A phenylalanine, the second of an adjacent pair on a helix, is the landmark of this site, with lysines and glutamates nearby. The target is a helix-turn-helix type 11 domain-containing protein from an uncultured archaeon, possibly just one domain of it, and the binder is a 122-residue nanobody. All structures and binding outcomes here are computer predictions, with nothing measured.

Target sequence: MRRSSLDIKKAILTVLKKEGEVSLRELDIKVNTNYKTIREQVKELEFFKQVEIIKHEKSEKTGRPFTSVKLTE

Starting nanobody: QVQLQESGGGLVQAGGSLRLSCAASGSNFSTYDFGWYRQAPGKEREFVATILSDGSTLYADSVKGRFTISRDNAKNTVYLQMNSLKPEDTAVYYCAVIKVNYPVPGNMRYYWGQGTQVTVSS

Backbone model:
Amino acid sequence: MRRSSLDIKKAILTVLKKEGEVSLRELDIKVNTNYKTIREQVKELEFFKQVEIIKHEKSEKTGRPFTSVKLTE
Amino acid sequence: QVQLQESGGGLVQAGGSLRLSCAASGSNFSTYDFGWYRQAPGKEREFVATILSDGSTLYADSVKGRFTISRDNAKNTVYLQMNSLKPEDTAVYYCAVIKVNYPVPGNMRYYWGQGTQVTVSS
């Protein structure tokens, strides 16, 4: 049975409920899909005000920009 | 309870145009948010475009600039104008009502139509 777009969204929201703010890379891993899919699903969720997308200019670990996601307050 | 009927699908040559329609039955059309999604054989259903009750729109990157979502509240109809079609656009296209129970995250629900086939030949 193929996993639907709704099932992927529910998985994302479940991870965020458990873990708070999570990077897109970590979401991709935990939801076990792909980065393009995660980005698109998160953008849709943001549009419906279910999540916030947070852009970080500089990672403390790598010094590179990264994006994280958390549930909307 | 909303019911959705898509129409306008068919076979079209690459570079061509097609307009999909989604007729919605039931009350409160003007308050609903709508989306178009598509599913190619062997792939997951993917986002194409969304239009909110306030007229705000969002498009997938793959269709931005080529597709336009619109709504006509007088006719209870949502449209997807598809221009510059490519073989990669071949899929069953689904209209959906999207319901969100604000402010609680995770209460999104989709009400799907039956789908209409779009086939783009090269």
């Amino acid at each position: 049975m193929r996993r639907s777009s709704l099932d992927i969204k529910k998985a994302i929201l479940t991870v965020l409920k458990k873990e708070g703010e999570v990077s897109l890379r970590e979401l991709d891993i935990k939801v076990n899909t792909n980065y393009k899919t995660i980005r698109e699903q998160v953008k849709e969720l943001e549009f419906f005000k279910q999540v916030e997308i947070i852009k970080h200019e500089k990672s403390e670990k790598t010094g590179r920009p990264f994006t994280s996601v958390k549930l909307t307050e | 309870q909303v019911q959705l009927q898509e129409s306008g699908g068919g076979l079209v040559q690459a570079g061509g145009s097609l307009r999909l329609s989604c007729a919605a039955s039931g009350s409160n059309f003007s308050t609903y948010d709508f989306g178009w999604y598509r599913q190619a054989p062997g792939k997951e259903r993917e986002f194409v475009a969304t239009i909110l009750s306030d007229g705000s729109t969002l498009y997938a990157d793959s269709v931005k600039g080529r597709f336009t979502i619109s709504r006509d509240n007088a006719k209870n109809t949502v449209y997807l104008q598809m221009n510059s079609l490519k073989p990669e656009d071949t899929a069953v296209y689904y209209c959906a009502v999207i319901k969100v129970n604000y402010p609680v995250p995770g209460n999104m629900r989709y009400y799907w139509g039956q789908g209409t086939q779009v086939t783009v030949s090269s």

Numbering runs sequentially along each chain and follows no antibody scheme. Changes always refer to the binder, and each trial is built on and compared with the best design so far.

At the start, the landmark, target Phe48, meets side chains from all three CDRs, while its neighbour Phe47 lies against CDR2. From the binder's framework, Tyr37 hydrogen-bonds to target Glu44 and Asp61 forms a salt bridge with target Lys43.

## Trial 1: positions 57 and 58

T57L+L58E, in CDR2, is predicted to be severely damaging. Binder Thr57 only grazes target Phe47, whereas Leu58 rests against target Lys43, Glu44 and Phe47. The variant cannot be placed reliably, so its contacts are unknown. A carboxylate beside an aromatic ring and another glutamate is a plausible cause, though the two changes cannot be separated.

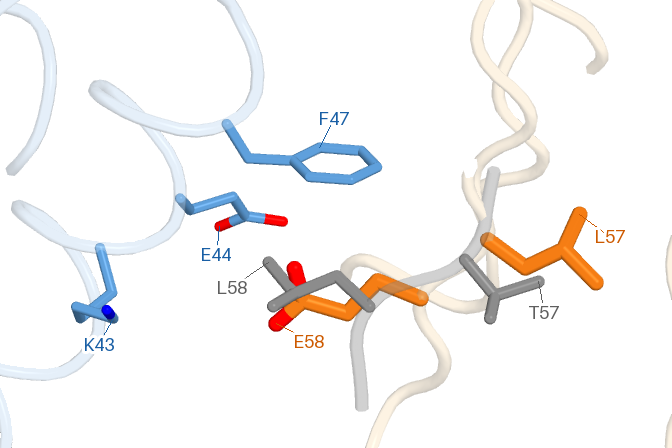
L58E and T57L beside target Lys43, Glu44 and Phe47, with old side chains gray, new ones orange and target residues blue. Throughout, dashed lines are the polar contacts of just the one model drawn; the text goes by what most predictions agree on, which may be fewer bonds.

## Trial 2: positions 98 and 108

With I98L+M108Q in CDR3, the design is predicted to bind far worse. Both original side chains touch target Phe48, and binder Met108 also reaches target Gln50. No dependable binding geometry emerges. Leucine moves a branch point and glutamine brings in a polar amide, either of which could spoil the greasy surroundings of the ring.

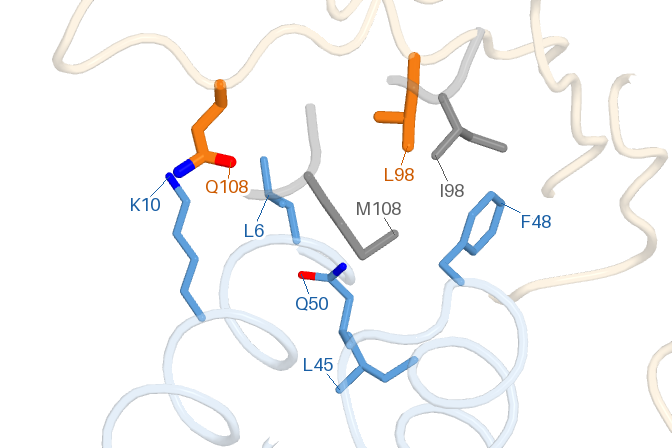
M108Q and I98L laid onto the earlier pose, near target Leu6, Leu45, Phe48 and Gln50.

## Trial 3: positions 52 and 58

L52I+L58T scores below the starting design. Binder Leu52, in CDR2, spans both target phenylalanines, and Leu58 covers Phe47 from the side of target Lys43 and Glu44. The variant's placement is uncertain. Both replacements branch close to the backbone, which may leave them less able to reach over the rings.

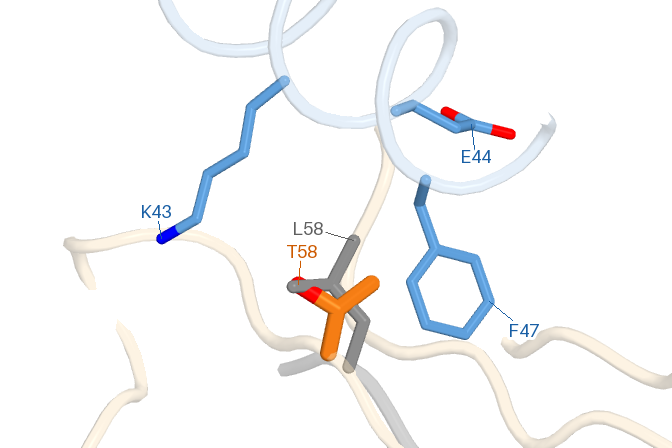
L58T with target Lys43, Glu44 and Phe47.

## Trial 4: positions 102 and 105

Y102P+P105V, in CDR3, is predicted to be tolerated. Binder Tyr102 lies against target Phe48 and Lys49 and hydrogen-bonds to the Phe48 backbone; proline keeps none of this. At 105, proline's contact with target Leu71 gives way to valine's faint brushes with Leu13, Gln50 and Leu71. The tyrosine appears dispensable, unless valine compensates. Neither change is kept.

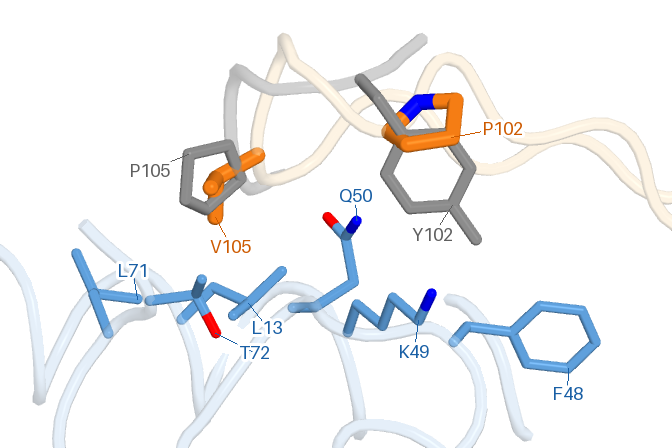
P105V and Y102P near target Leu13, Phe48, Lys49, Gln50 and Leu71.

## Trial 5: positions 52 and 57

L52R+T57I is predicted to bind better and becomes the best design so far. Like the leucine before it, binder Arg52 lies against target Phe47 and Phe48, although it brings its charge near target Lys49. Arginine's long stem and flat, positive tip suit aromatic faces, which may outweigh that repulsion. Binder Ile57 skims target Phe47 just as threonine does, so contacts reveal no contribution from it.

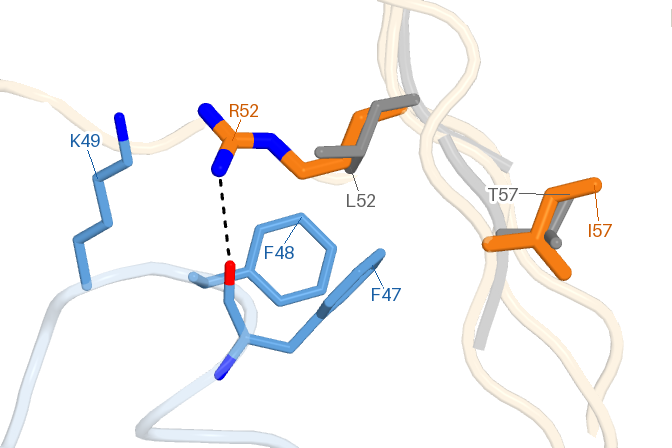
L52R and T57I with target Phe47, Phe48 and Lys49.

## Trial 6: positions 50 and 56

T50A+S56T, in CDR2, scores level with the best design so far and is not adopted. Alanine retains threonine's contacts with both target phenylalanines, suggesting that the hydroxyl at 50 is unnecessary. Binder Thr56 touches target Phe47 more lightly than serine. Elsewhere, binder Arg52 leaves target Phe48, binder Tyr110 loses its hydrogen bond to target Lys9, and the binder's Glu44 meets target Ser4.

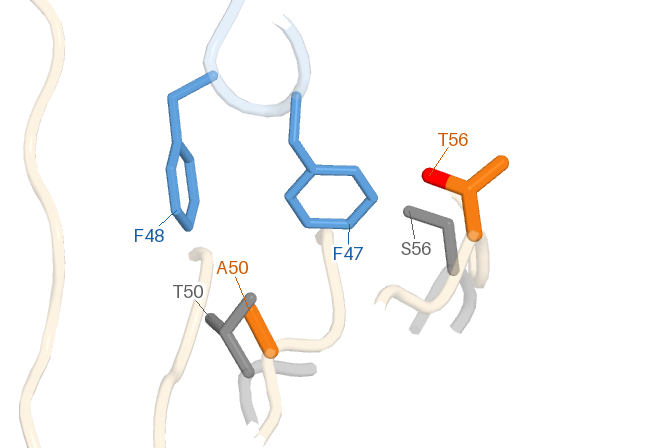
T50A and S56T beside target Phe47 and Phe48.

## Trial 7: positions 33 and 52

The prediction for D33Y+R52K is essentially unchanged, and the pair is set aside. In CDR1, tyrosine takes over aspartate's contact with target Phe48. Binder Lys52 keeps arginine's contacts with both rings and hydrogen-bonds to the backbone of target Phe47, so either long cation may serve here. Binder Glu46, meanwhile, comes near the similarly charged target Glu40.

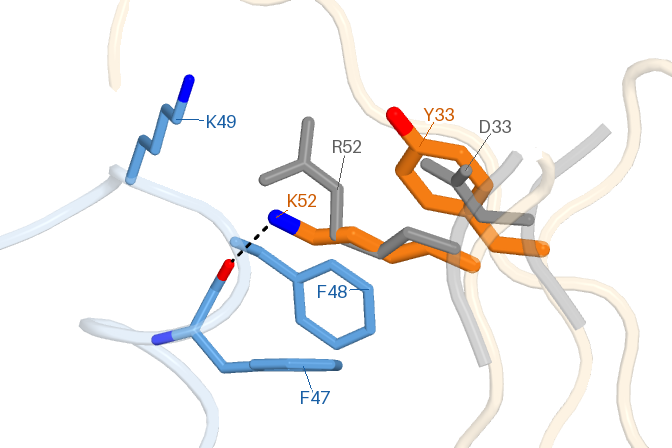
R52K and D33Y with target Phe47, Phe48 and Lys49.

## Trial 8: positions 56 and 110

S56N+Y110F is predicted to be tolerated, without a gain that would carry it forward. Asparagine stays against target Phe47, as serine does. In CDR3, phenylalanine preserves tyrosine's contact with target Leu6 but lacks the hydroxyl that bonds to target Lys9 and Glu44. Those hydrogen bonds seem to add little, perhaps because water serves these charged groups about as well.

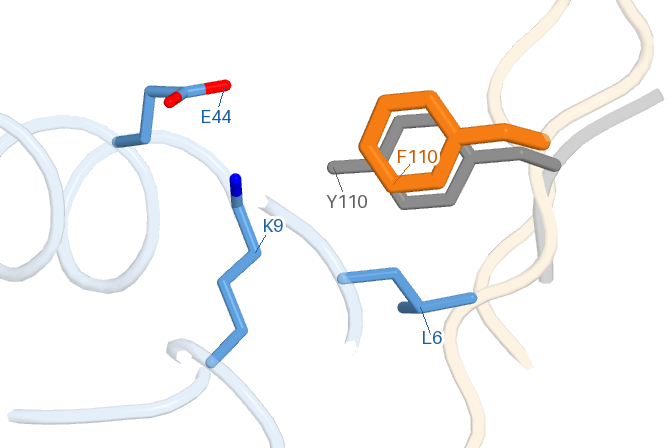
Y110F beside target Leu6, Lys9 and Glu44.

## Trial 9: positions 50 and 103

T50I+P103E is predicted to be advantageous, and both changes are carried forward. Binder Ile50 keeps threonine's contacts with target Phe47 and Phe48 and extends to target Glu44, plausibly filling the space more completely. Neither proline nor glutamate at 103, in CDR3, has a lasting contact with the target, though an indirect effect is possible. A salt bridge also appears between binder Glu46 and target Lys36.

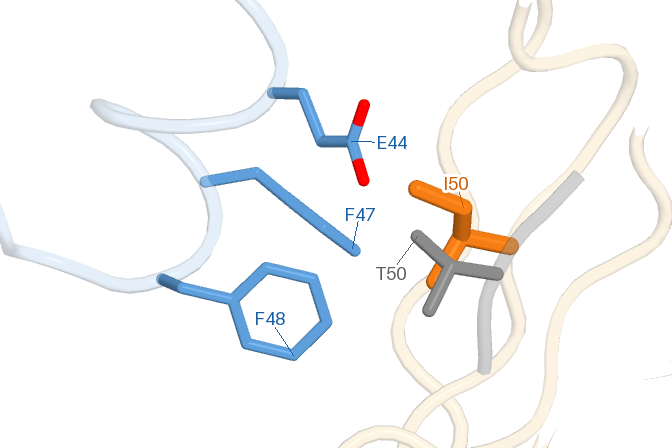
T50I with target Glu44, Phe47 and Phe48.

## Trial 10: positions 58 and 106

L58F+G106T scores far below the best design so far. Before the change, binder Leu58 rests on target Phe47, and the backbone of Gly106, in CDR3, hydrogen-bonds to target Gln50. Afterwards there is no trustworthy complex to inspect. A rigid ring may not fit at 58, or threonine may prevent a loop shape that glycine allows.

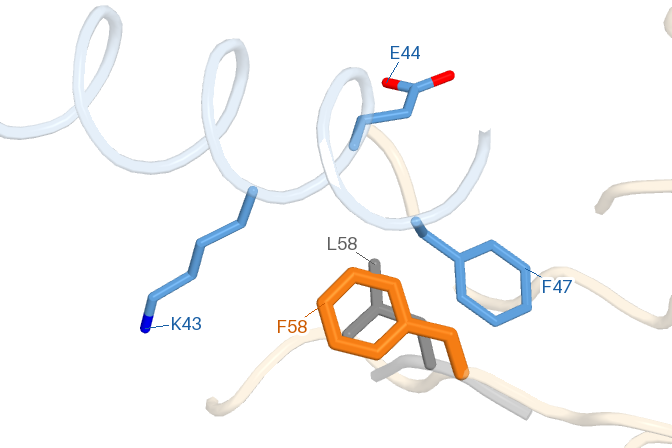
L58F near target Lys43, Glu44 and Phe47.

## Trial 11: positions 33 and 57

Predicted binding is worse with D33N+I57T. Asparagine touches target Phe48 as aspartate does, and the restored threonine grazes target Phe47 as isoleucine does. Binder Lys64 comes close to target Lys43, a possible repulsion, but the contacts at the changed positions do not explain the decline.

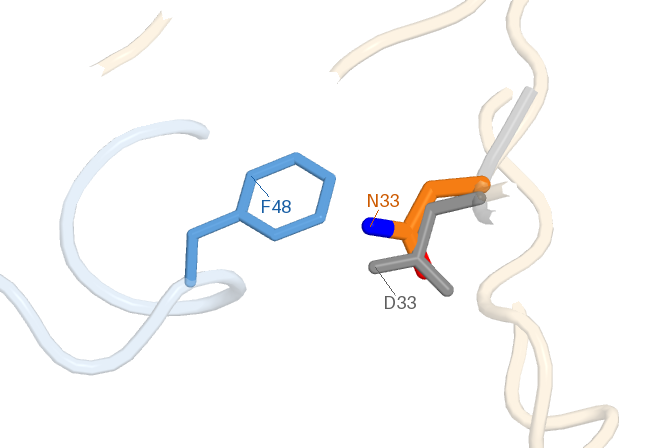
D33N beside target Phe48.

## Trial 12: positions 58 and 98

L58Y+I98V is predicted to bind far worse. Binder Tyr58 keeps leucine's contact with target Phe47 and adds Lys43, while the smaller Val98 still reaches target Phe48. CDR3 gains contacts with target Phe48, Lys49 and Gln50, but the binder's framework Phe47 loses target Glu40. Contacts alone hardly account for so large a drop; a bulky ring at 58 or thinner cover at 98 might.

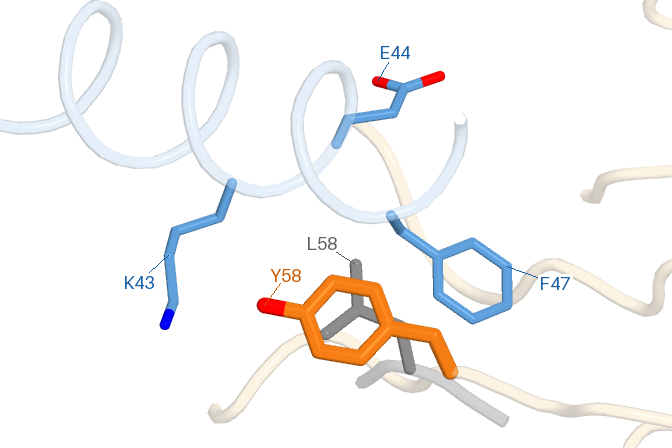
L58Y with target Lys43, Glu44 and Phe47.

## Trial 13: positions 52 and 58

The pair R52E+L58V is predicted to be severely damaging. In the best design so far, binder Arg52 lies over both target rings and hydrogen-bonds to the Phe47 backbone, and Leu58 touches the same phenylalanine. The variant settles into no credible arrangement. Glutamate might seem a natural partner for target Lys49, but it cannot donate that hydrogen bond and suits aromatic faces poorly. Shortening 58 could be equally responsible.

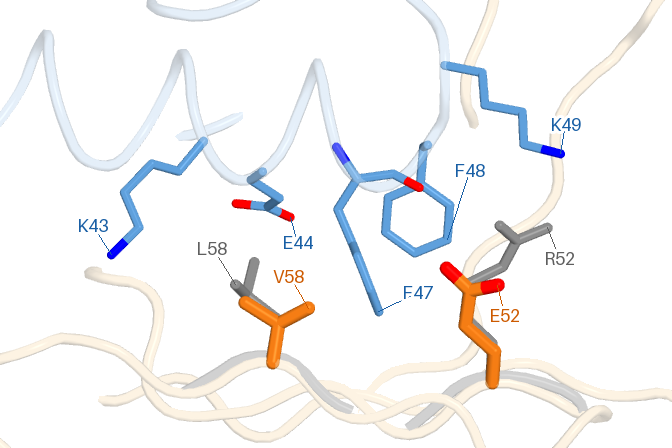
R52E and L58V laid onto the earlier pose, near target Lys43, Glu44, Phe47, Phe48 and Lys49.

## Trial 14: positions 52 and 105

R52Q+P105G scores below the best design so far. Glutamine preserves arginine's backbone hydrogen bond and its contacts with target Phe47 and Phe48, while removing the repulsion with target Lys49. Glycine gives up proline's light touch on target Gln50. The cost may come from losing a cation beside the rings or from a more flexible CDR3.

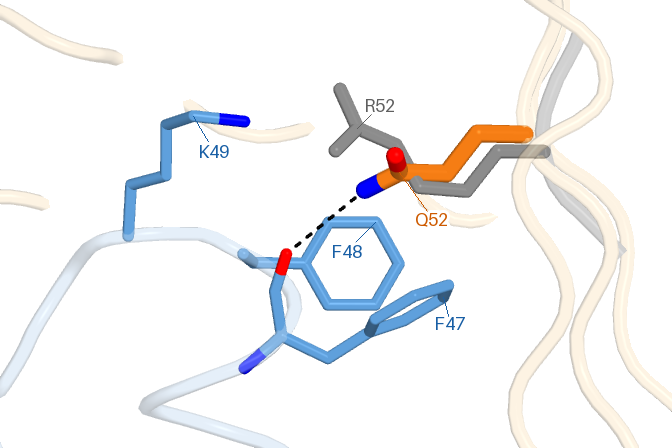
R52Q with target Phe47, Phe48 and Lys49.

## Trial 15: positions 33 and 57

D33E+I57V is predicted to be damaging. Glutamate still presents a carboxylate to target Phe48, and valine, like isoleucine, only skims target Phe47. Binder Tyr102 even gains contact with target Phe48 and Lys49, so the contacts offer no clear explanation. As in trial 11, a polar substitute at 33 accompanies the loss of Ile57, and either could matter.

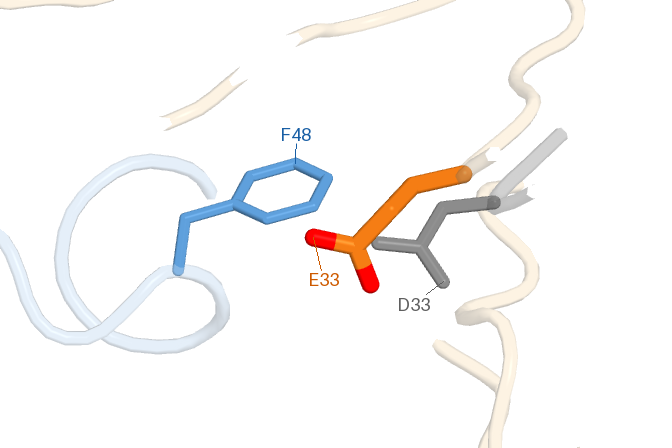
D33E beside target Phe48.

## Trial 16: positions 33 and 105

D33L+P105L scores above the best design so far and replaces it. Where aspartate touches only target Phe48, binder Leu33 meets both phenylalanines, putting hydrocarbon in place of a charge. Binder Leu105 exchanges proline's slight contact with target Gln50 for firmer ones with Leu13 and Leu71. Binder Met108 also leaves Gln50 and gains target Leu6 and Leu45, while binder Arg52 comes off Phe48. Broader hydrophobic burial is a likely reason, and both leucines could contribute.

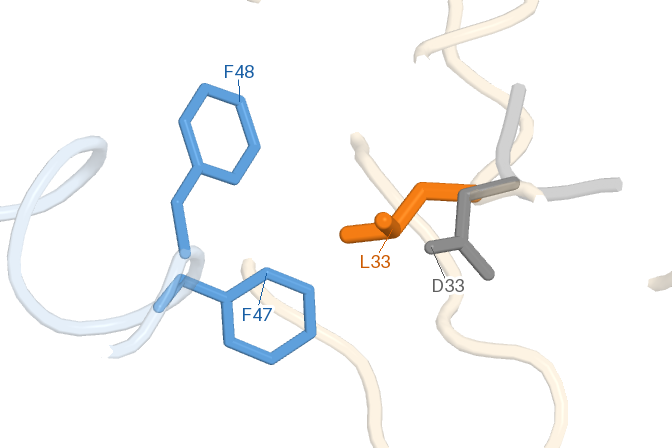
D33L with target Phe47 and Phe48.

## Trial 17: positions 50 and 108

With I50E+M108L, the design is predicted to bind far worse. Binder Ile50 sits against target Glu44 and both phenylalanines, and Met108 reaches among target Leu6, Lys9, Leu45 and Phe48. The variant's position on the target is unresolved. Glutamate would probably bury a charge next to target Glu44, and branched leucine may not fit where slender methionine does.

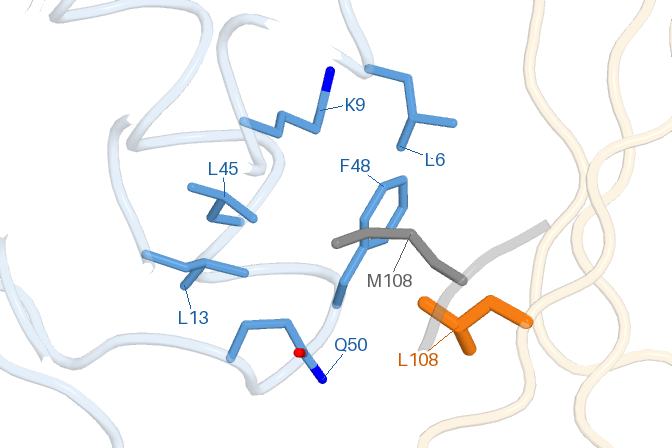
M108L laid onto the earlier pose, near target Leu6, Lys9, Leu45 and Phe48.

## Trial 18: positions 52 and 56

R52Q+S56L is predicted to be damaging. Glutamine keeps arginine's hydrogen bond and side-chain contact with target Phe47, but loses both the contact and the repulsion with target Lys49. Leucine at 56, like serine, touches only target Phe47. This second decline with Gln52 suggests that arginine offers more than a hydrogen bond, although the accompanying changes leave room for doubt.

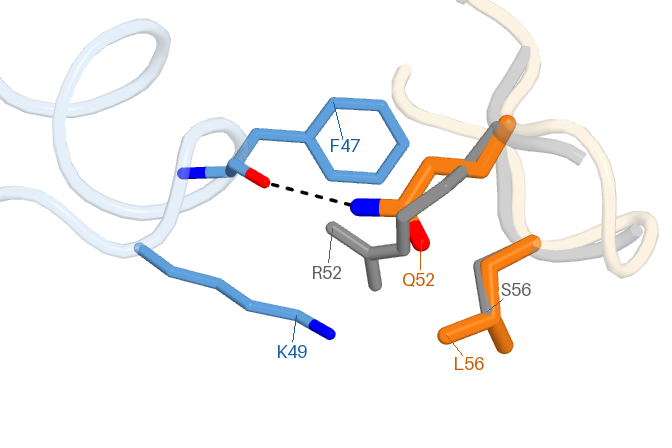
R52Q and S56L beside target Phe47 and Lys49.

## The resulting design

The best design overall comes from trial 16 and carries D33L+T50I+L52R+T57I+P103E+P105L. It is predicted to bind far better than the start, and its modelled interface is moderately confident.

Final nanobody: QVQLQESGGGLVQAGGSLRLSCAASGSNFSTYLFGWYRQAPGKEREFVAIIRSDGSILYADSVKGRFTISRDNAKNTVYLQMNSLKPEDTAVYYCAVIKVNYEVLGNMRYYWGQGTQVTVSS

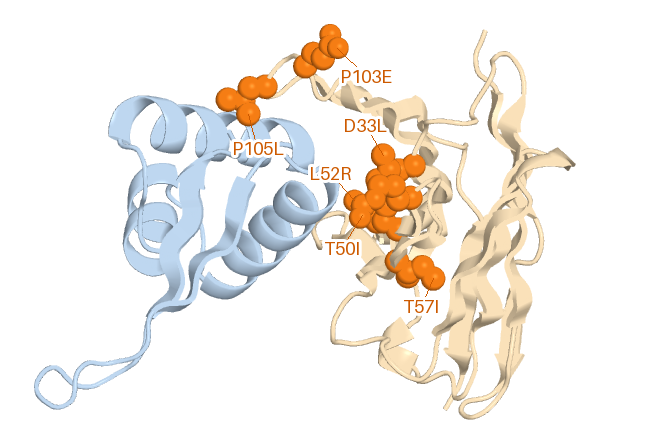
The whole final complex, with the target pale blue, the binder pale orange and side chains that differ from the start as orange spheres.

## What the target wants

The predictions favor close, mostly aliphatic cover for target Phe47 and Phe48. Binder Leu33 and Ile50 meet both rings, Leu58 covers Phe47, and Ile98, Val100 and Met108 gather around Phe48. Met108 and Leu105 extend this hydrophobic surface to target Leu6, Leu45, Leu13 and Leu71. At binder position 52, they favor a long, positive side chain that can bond to the target Phe47 backbone, despite nearby Lys49. Ile57 is worth keeping, though its contacts do not show why.

Around this core, binder Tyr37 bonds to target Glu44, Asp61 pairs with target Arg39 and Lys43, and Glu46 pairs with target Lys36; no trial changes these residues. There appears to be some freedom at binder positions 102 and 110, and among small polar residues at 56.

The predictions argue against glutamate at 33, 50, 52 or 58, beside the rings, and against replacing Leu58, Ile98 or Met108, even with similar side chains. Gly106, whose backbone bonds to target Gln50, is also best left alone. Every trial pairs two changes, so these preferences remain inferences, with the most repeated support for keeping leucine at 58.